Side-chain swaps in a minibinder against an Undibacterium metal-binding domain protein

The target was an Undibacterium protein containing the metal-binding domain of a heavy metal translocating P-type ATPase. The site was mostly helical, bordered by cysteine-bearing loops. The 94-residue binder was never made or assayed, and all structures and outcomes here are computed.

Target sequence: MHGFLITMISALSYLISRLPLPSAEKKSVVCFHCGERSRPSQTLYIQFNHAQQAVCCHGCLAILQAVEKNQMTADYLRARDELNPS

Starting binder: SLPKITIKFEKGSGKPDPESLKNFVETLKENNKDEEAEVEIEFEMGGNKYSFKMPASIEKAKKMLKKIKKNVPEPLKEEFESMIEALEKELEKQ

Structure prediction before any mutation:
Amino acid sequence: MHGFLITMISALSYLISRLPLPSAEKKSVVCFHCGERSRPSQTLYIQFNHAQQAVCCHGCLAILQAVEKNQMTADYLRARDELNPS
Amino acid sequence: SLPKITIKFEKGSGKPDPESLKNFVETLKENNKDEEAEVEIEFEMGGNKYSFKMPASIEKAKKMLKKIKKNVPEPLKEEFESMIEALEKELEKQ
């Protein structure tokens, strides 16, 4: 019985580590514009394309603001996807 | 308020005029005594006003300018990239 419980706990830990858990990802936030990571307390947020997006600095924030102000969101997203295919 | 740098362009292009480049560098140098010091960059492009904060440190400013050049969409890219490259080039002279 003890070996079975340890095996199940290990399997669960493995599965949890494979899921995109909010707590693990919250320690490091990826900038929507440049892709650099920042701490949540130092991250800036903007409504962009009807969703909240995180950016690492005021420069990246200004880019997203400019894209929205010039109504170029679709072009921006297309360019972003072409440079960073996932 | 933060020290402000206004970037003006030659004939409505993305190319900053020489006086703006001079003021850009001079203002950064006057305000870079502290690693955490910031300035505010203001400019107009396509009839819209924009502003953003930038570190006054020359090295940190270079890093930020490089970051914001990424993923700029094609219609905005030409004017914005021209402005950013001119600012980068001026900082490299320092």

Each trial was compared with the parent sequence, the best design up to that point. Throughout, swapped residues belong to the binder and the partners they touch belong to the target.

Trial 1 made two loop swaps, K70L and P73M. K70 had hydrogen-bonded to H33 and C34, and P73 lay against V67, M72, D75 and Y76. Predicted binding was reduced, with no reliable placement on the target. Losing the rigid proline may have loosened the loop.

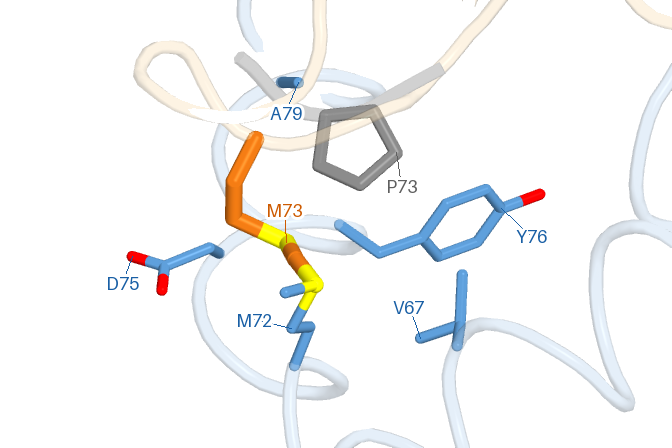
P73M near target V67, M72, D75 and Y76, with the old side chain gray, the new one orange and target residues blue. These views use one predicted model apiece and draw its polar contacts as dashes; only those that persist from model to model count as bonds in the text.

Trial 2 combined K66E, at a helix position without a steady partner, with P75Q, where proline touched M72. The modelled interaction got stronger, and both swaps were kept. E66 also lacked a steady partner, while Q75 retained M72 and hydrogen-bonded to D75. Proline cannot donate such a bond, making the glutamine a plausible contributor.

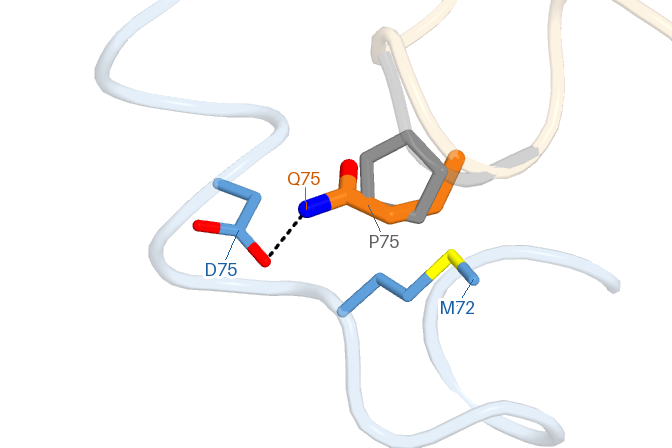
P75Q with target M72 and D75.

In trial 3, K53E, N71Y and P73N replaced a strand lysine on H58, a loop asparagine reaching H33 and L83, and the proline on Y76. The modelled interface deteriorated sharply, leaving the binding position uncertain. Tyrosine may have crowded the loop, or the proline may have been missed.

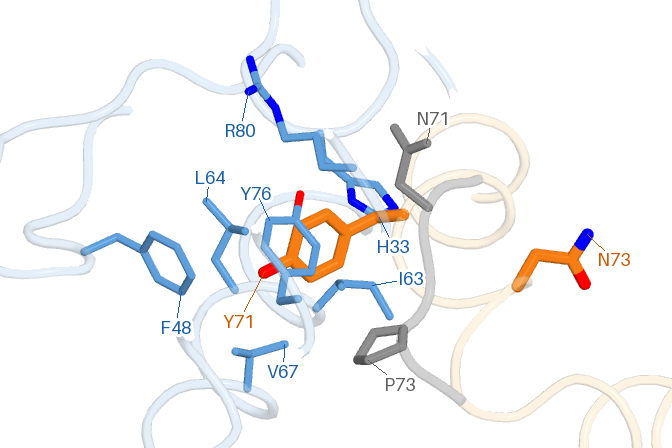
N71Y and P73N laid onto the parent pose, near target H33, I63, V67, Y76 and R80.

Trial 4 paired K53P with I68L. K53 touched H58, while I68, in a helix, rested on G59 and I63 and bonded to H33 through its backbone. The variant was predicted to bind more weakly and could not be placed reliably. Proline lacks a backbone NH and may have disturbed the strand.

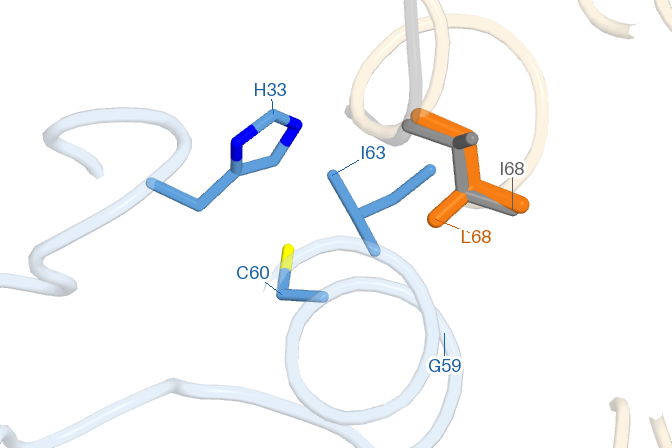
I68L with target H33, G59, C60 and I63.

Trial 5 again swapped the isoleucine on G59 and I63, joining I68L to K70R, where lysine contacted H33 and C34. Predicted binding fell, and no dependable complex emerged. Both swaps were conservative, and the contacts did not explain the loss.

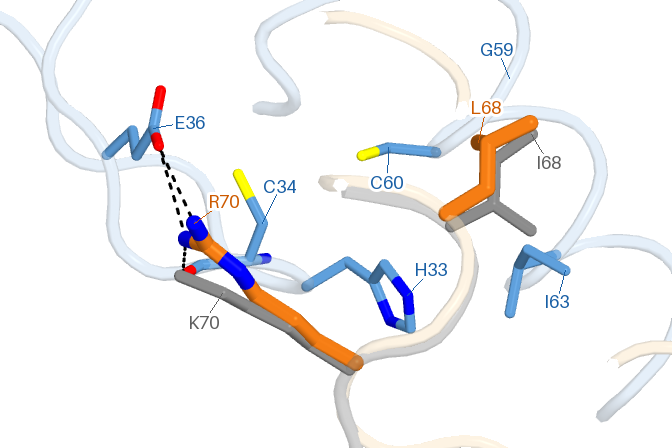
I68L and K70R with target H33, C34, E36, G59, C60 and I63.

K53I and K67Y made up trial 6. K53 lay on H58, and K67, in a helix, touched C34 and C56 and formed a salt bridge with E36. The modelled interaction became much weaker, with no well-defined arrangement. Tyrosine cannot supply that charge pair, a likely cost.

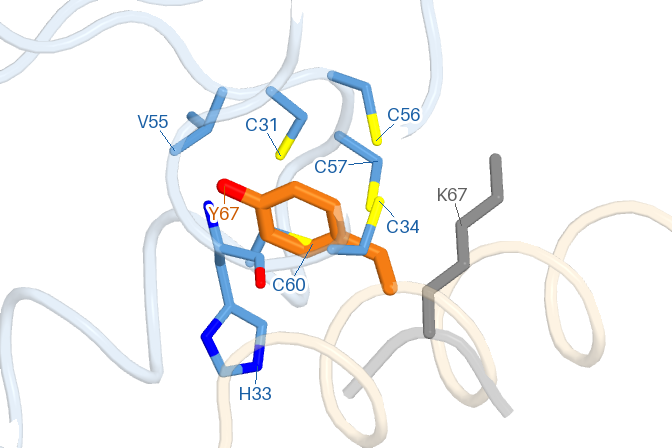
K67Y laid onto the parent pose, near target H33, C34, C56 and C57.

Trial 7 introduced S51G, F52Y and F80D. On the strand, S51 grazed Q65 and F52 met H58 and A62, while F80, in a helix, covered I63 and A66. Predicted binding dropped steeply, and the binder's location was unresolved. Placing aspartate against a nonpolar patch was probably costly.

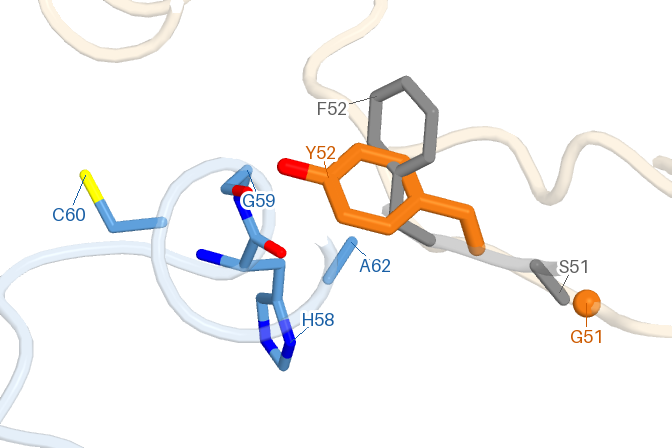
F52Y and S51G laid onto the parent pose, near target H58, G59, C60 and A62.

Trial 8 applied M64Q and I68T to one helix, where M64 touched C57 and H58, and I68 touched G59 and I63. This variant was predicted to bind far more weakly and lacked a trustworthy placement. Both replacements were more polar, which presumably weakened hydrophobic packing.

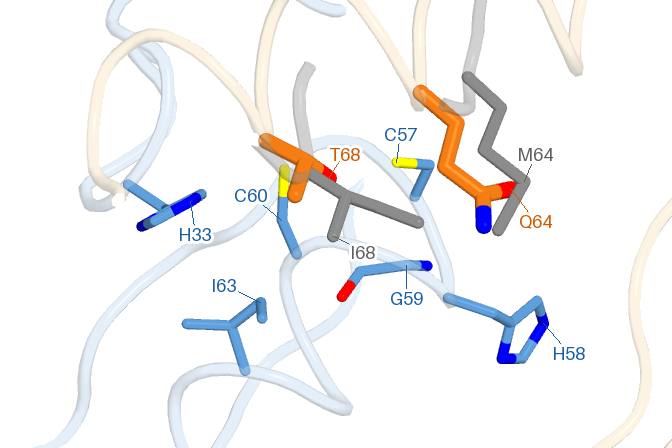
I68T and M64Q laid onto the parent pose, near target C57, H58, G59 and I63.

Trial 9 brought together K67Y and I68T, replacing the partner of E36 and the side chain on G59 and I63. The modelled interface deteriorated badly, again without a clear orientation. Lost charge pairing and reduced nonpolar surface could both have contributed.

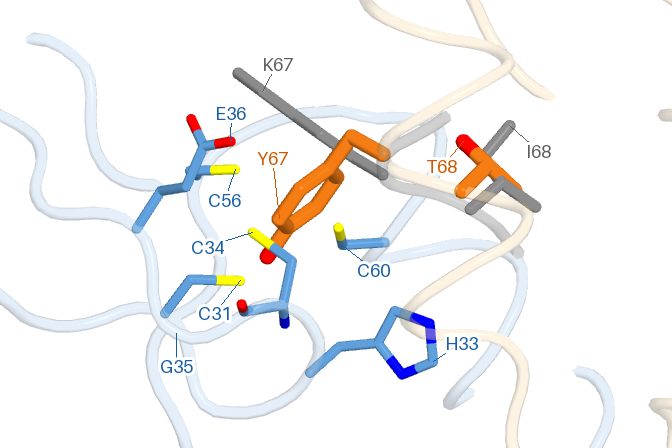
K67Y and I68T laid onto the parent pose, near target H33, C34, E36 and C60.

Trial 10 tested M64F, where methionine met C57 and H58, with K70R, where lysine met H33 and C34. Predicted binding improved, and the pair entered the parent sequence. F64 lay against H58 and G59, while R70 only brushed E36, and binder P73 gained contact with I63. A flat ring may suit the surface left open by glycine, although F64 was not tested alone.

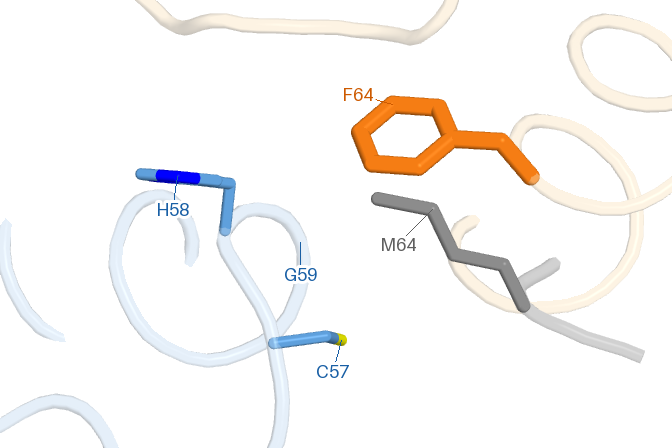
M64F with target C57, H58 and G59.

In trial 11, N71A changed a residue whose backbone bonded to H33, and Q75E changed one that touched M72 and bonded to D75. Predicted binding was greatly reduced, and the complex was poorly defined. Glutamate would be expected to repel target D75.

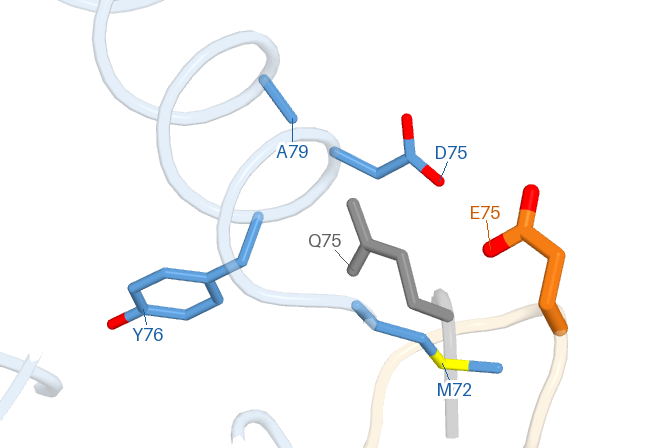
Q75E laid onto the parent pose, near target M72, D75, Y76 and A79.

Trial 12 combined E38D, at a strand position just reaching H58, with F64H, at the ring on H58 and G59. The modelled interaction weakened greatly, with no credible placement. Histidine is aromatic but more polar, suggesting that a ring alone was insufficient.

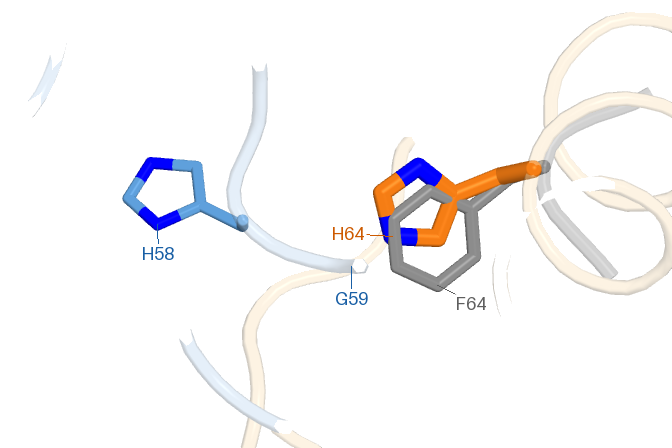
F64H laid onto the parent pose, near target H58 and G59.

Trial 13 made Y50R and S51D on the strand. Y50 had rested on A66 and K69 and hydrogen-bonded to N70, whereas S51 skimmed Q65. The variant was predicted to bind much more weakly, in no definite position. Arginine removed aromatic packing and may have repelled target K69.

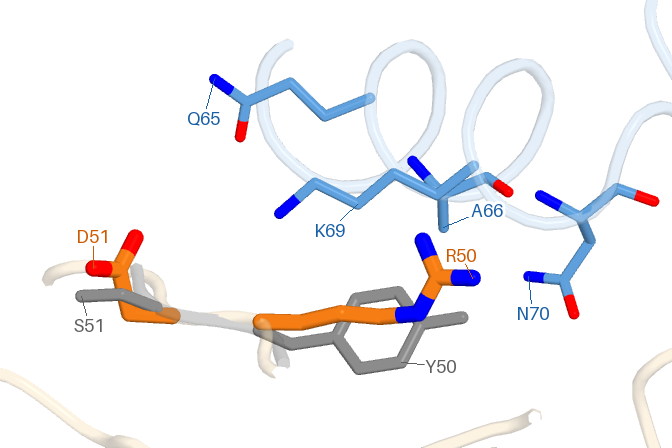
Y50R and S51D laid onto the parent pose, near target Q65, A66, K69 and N70.

Trial 14 restored two starting residues through F64M and Q75P. F64 had touched H58 and G59, and Q75 had touched M72 and D75. The modelled interaction got weaker. The binder shifted, M64 met C57, and P75 kept only M72. This supported a benefit from F64, Q75 or both.

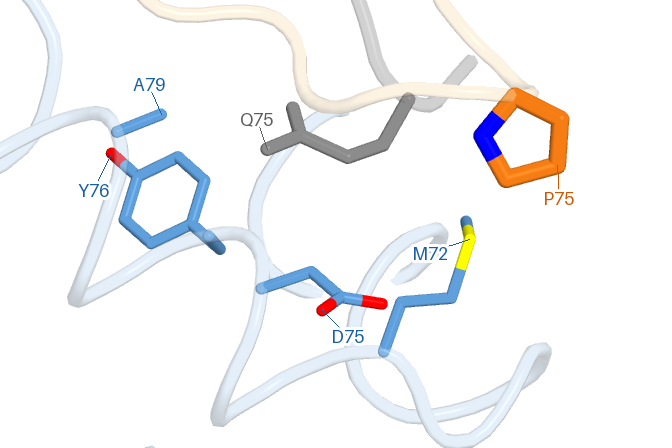
Q75P with target M72, D75, Y76 and A79.

Trial 15 paired I68L with E79F, both in helices. I68 now rested on G59, and E79 had only marginal contact with N70. The variant was predicted to bind far more tightly and became the parent sequence. The binder moved, and L68 met G59 and C60 and bonded to H33 through its backbone, while F79 had no steady partner. Binder M45 reached N70 and M72, and binder Y50 lost its bond to N70. Since I68L had also appeared in two variants with weaker predicted binding, the gain probably depended on the surrounding sequence and the new position.

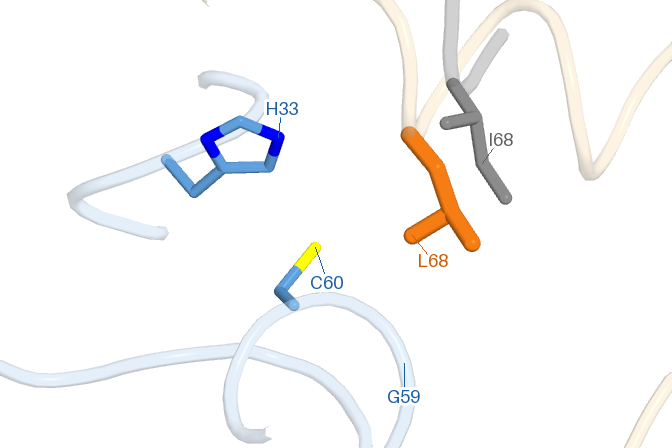
I68L with target H33, G59 and C60, the old binder laid onto the new pose.

Trial 16 introduced M45G, F64T and F80M. M45, on a strand, lay against N70 and M72, F64 against C57, and F80 against I63. The modelled interface deteriorated severely. G45 only grazed N70 and T64 lost steady contact, although M80 still met I63. The two small replacements probably removed too much packing surface.

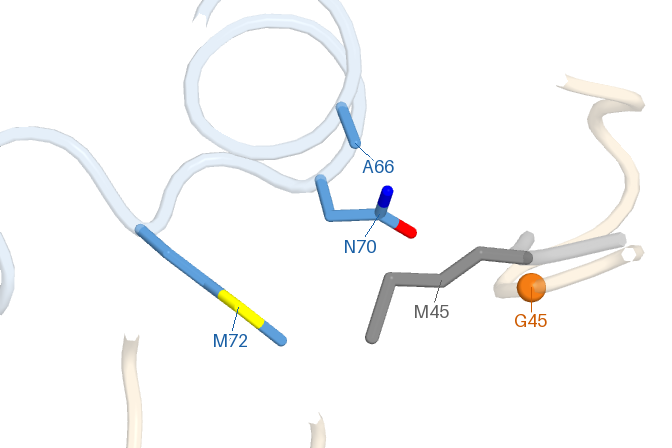
M45G with target A66, N70 and M72.

Trial 17 made F43I, M54L and N71G. On the strands, F43 touched A66 and M54 had no steady partner, while N71 bonded to H33 and lay against R80 and L83. Predicted binding improved, and all three swaps were retained. Neither I43 nor L54 held steady contact, and G71 only skimmed the target. Binder F52, F64 and L68 gained contact with A62, G59 and I63, respectively. Glycine may have let the binder settle, but its effect was not isolated.

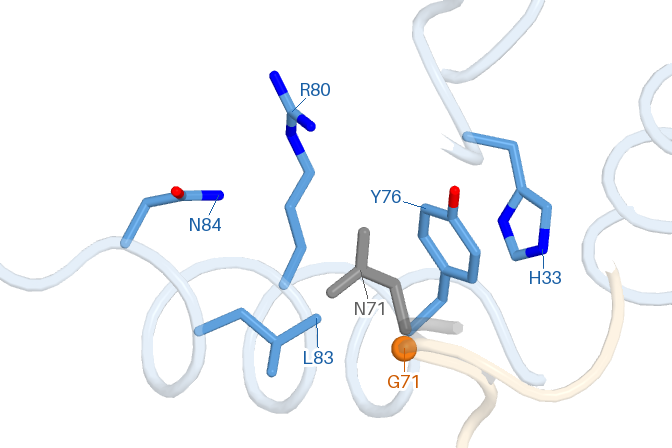
N71G with target H33, Y76, R80 and L83.

This variant was the best overall, carrying F43I, M54L, M64F, K66E, I68L, K70R, N71G, P75Q and E79F. It had a confidently modelled interface and was predicted to bind far more tightly than the starting design.

Final binder: SLPKITIKFEKGSGKPDPESLKNFVETLKENNKDEEAEVEIEIEMGGNKYSFKLPASIEKAKKFLEKLKRGVPEQLKEFFESMIEALEKELEKQ

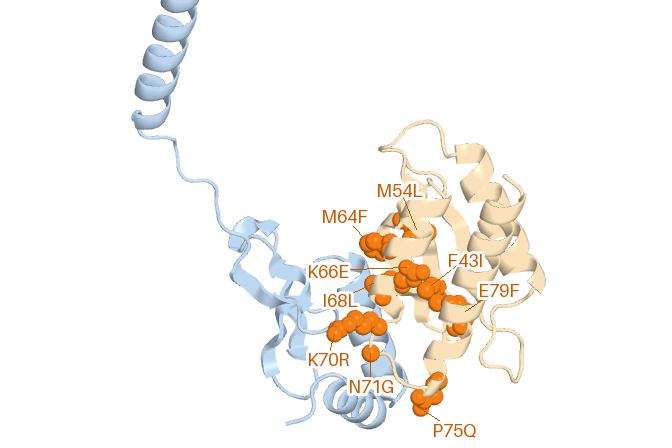
The final complex, with the target pale blue, the binder pale orange and side chains differing from the start as orange spheres.

The predictions favored substantial nonpolar side chains along the target's helical face: binder F52, F64 and L68 around target G59, binder F80 on target I63, and binder M45, P73 and L76 around target M72, with binder Y50 on target A66. At the edges, they favored a positive binder K67 opposite target E36, a neutral donor such as binder Q75 beside target D75, and backbone bonds from binder positions 68 and 70 to target H33. They disfavored variants with polar or small residues at binder positions 64, 68 or 80, without P73 or K67, or with like charges facing target D75 or K69. Because swaps always came in groups, these preferences remain inferences.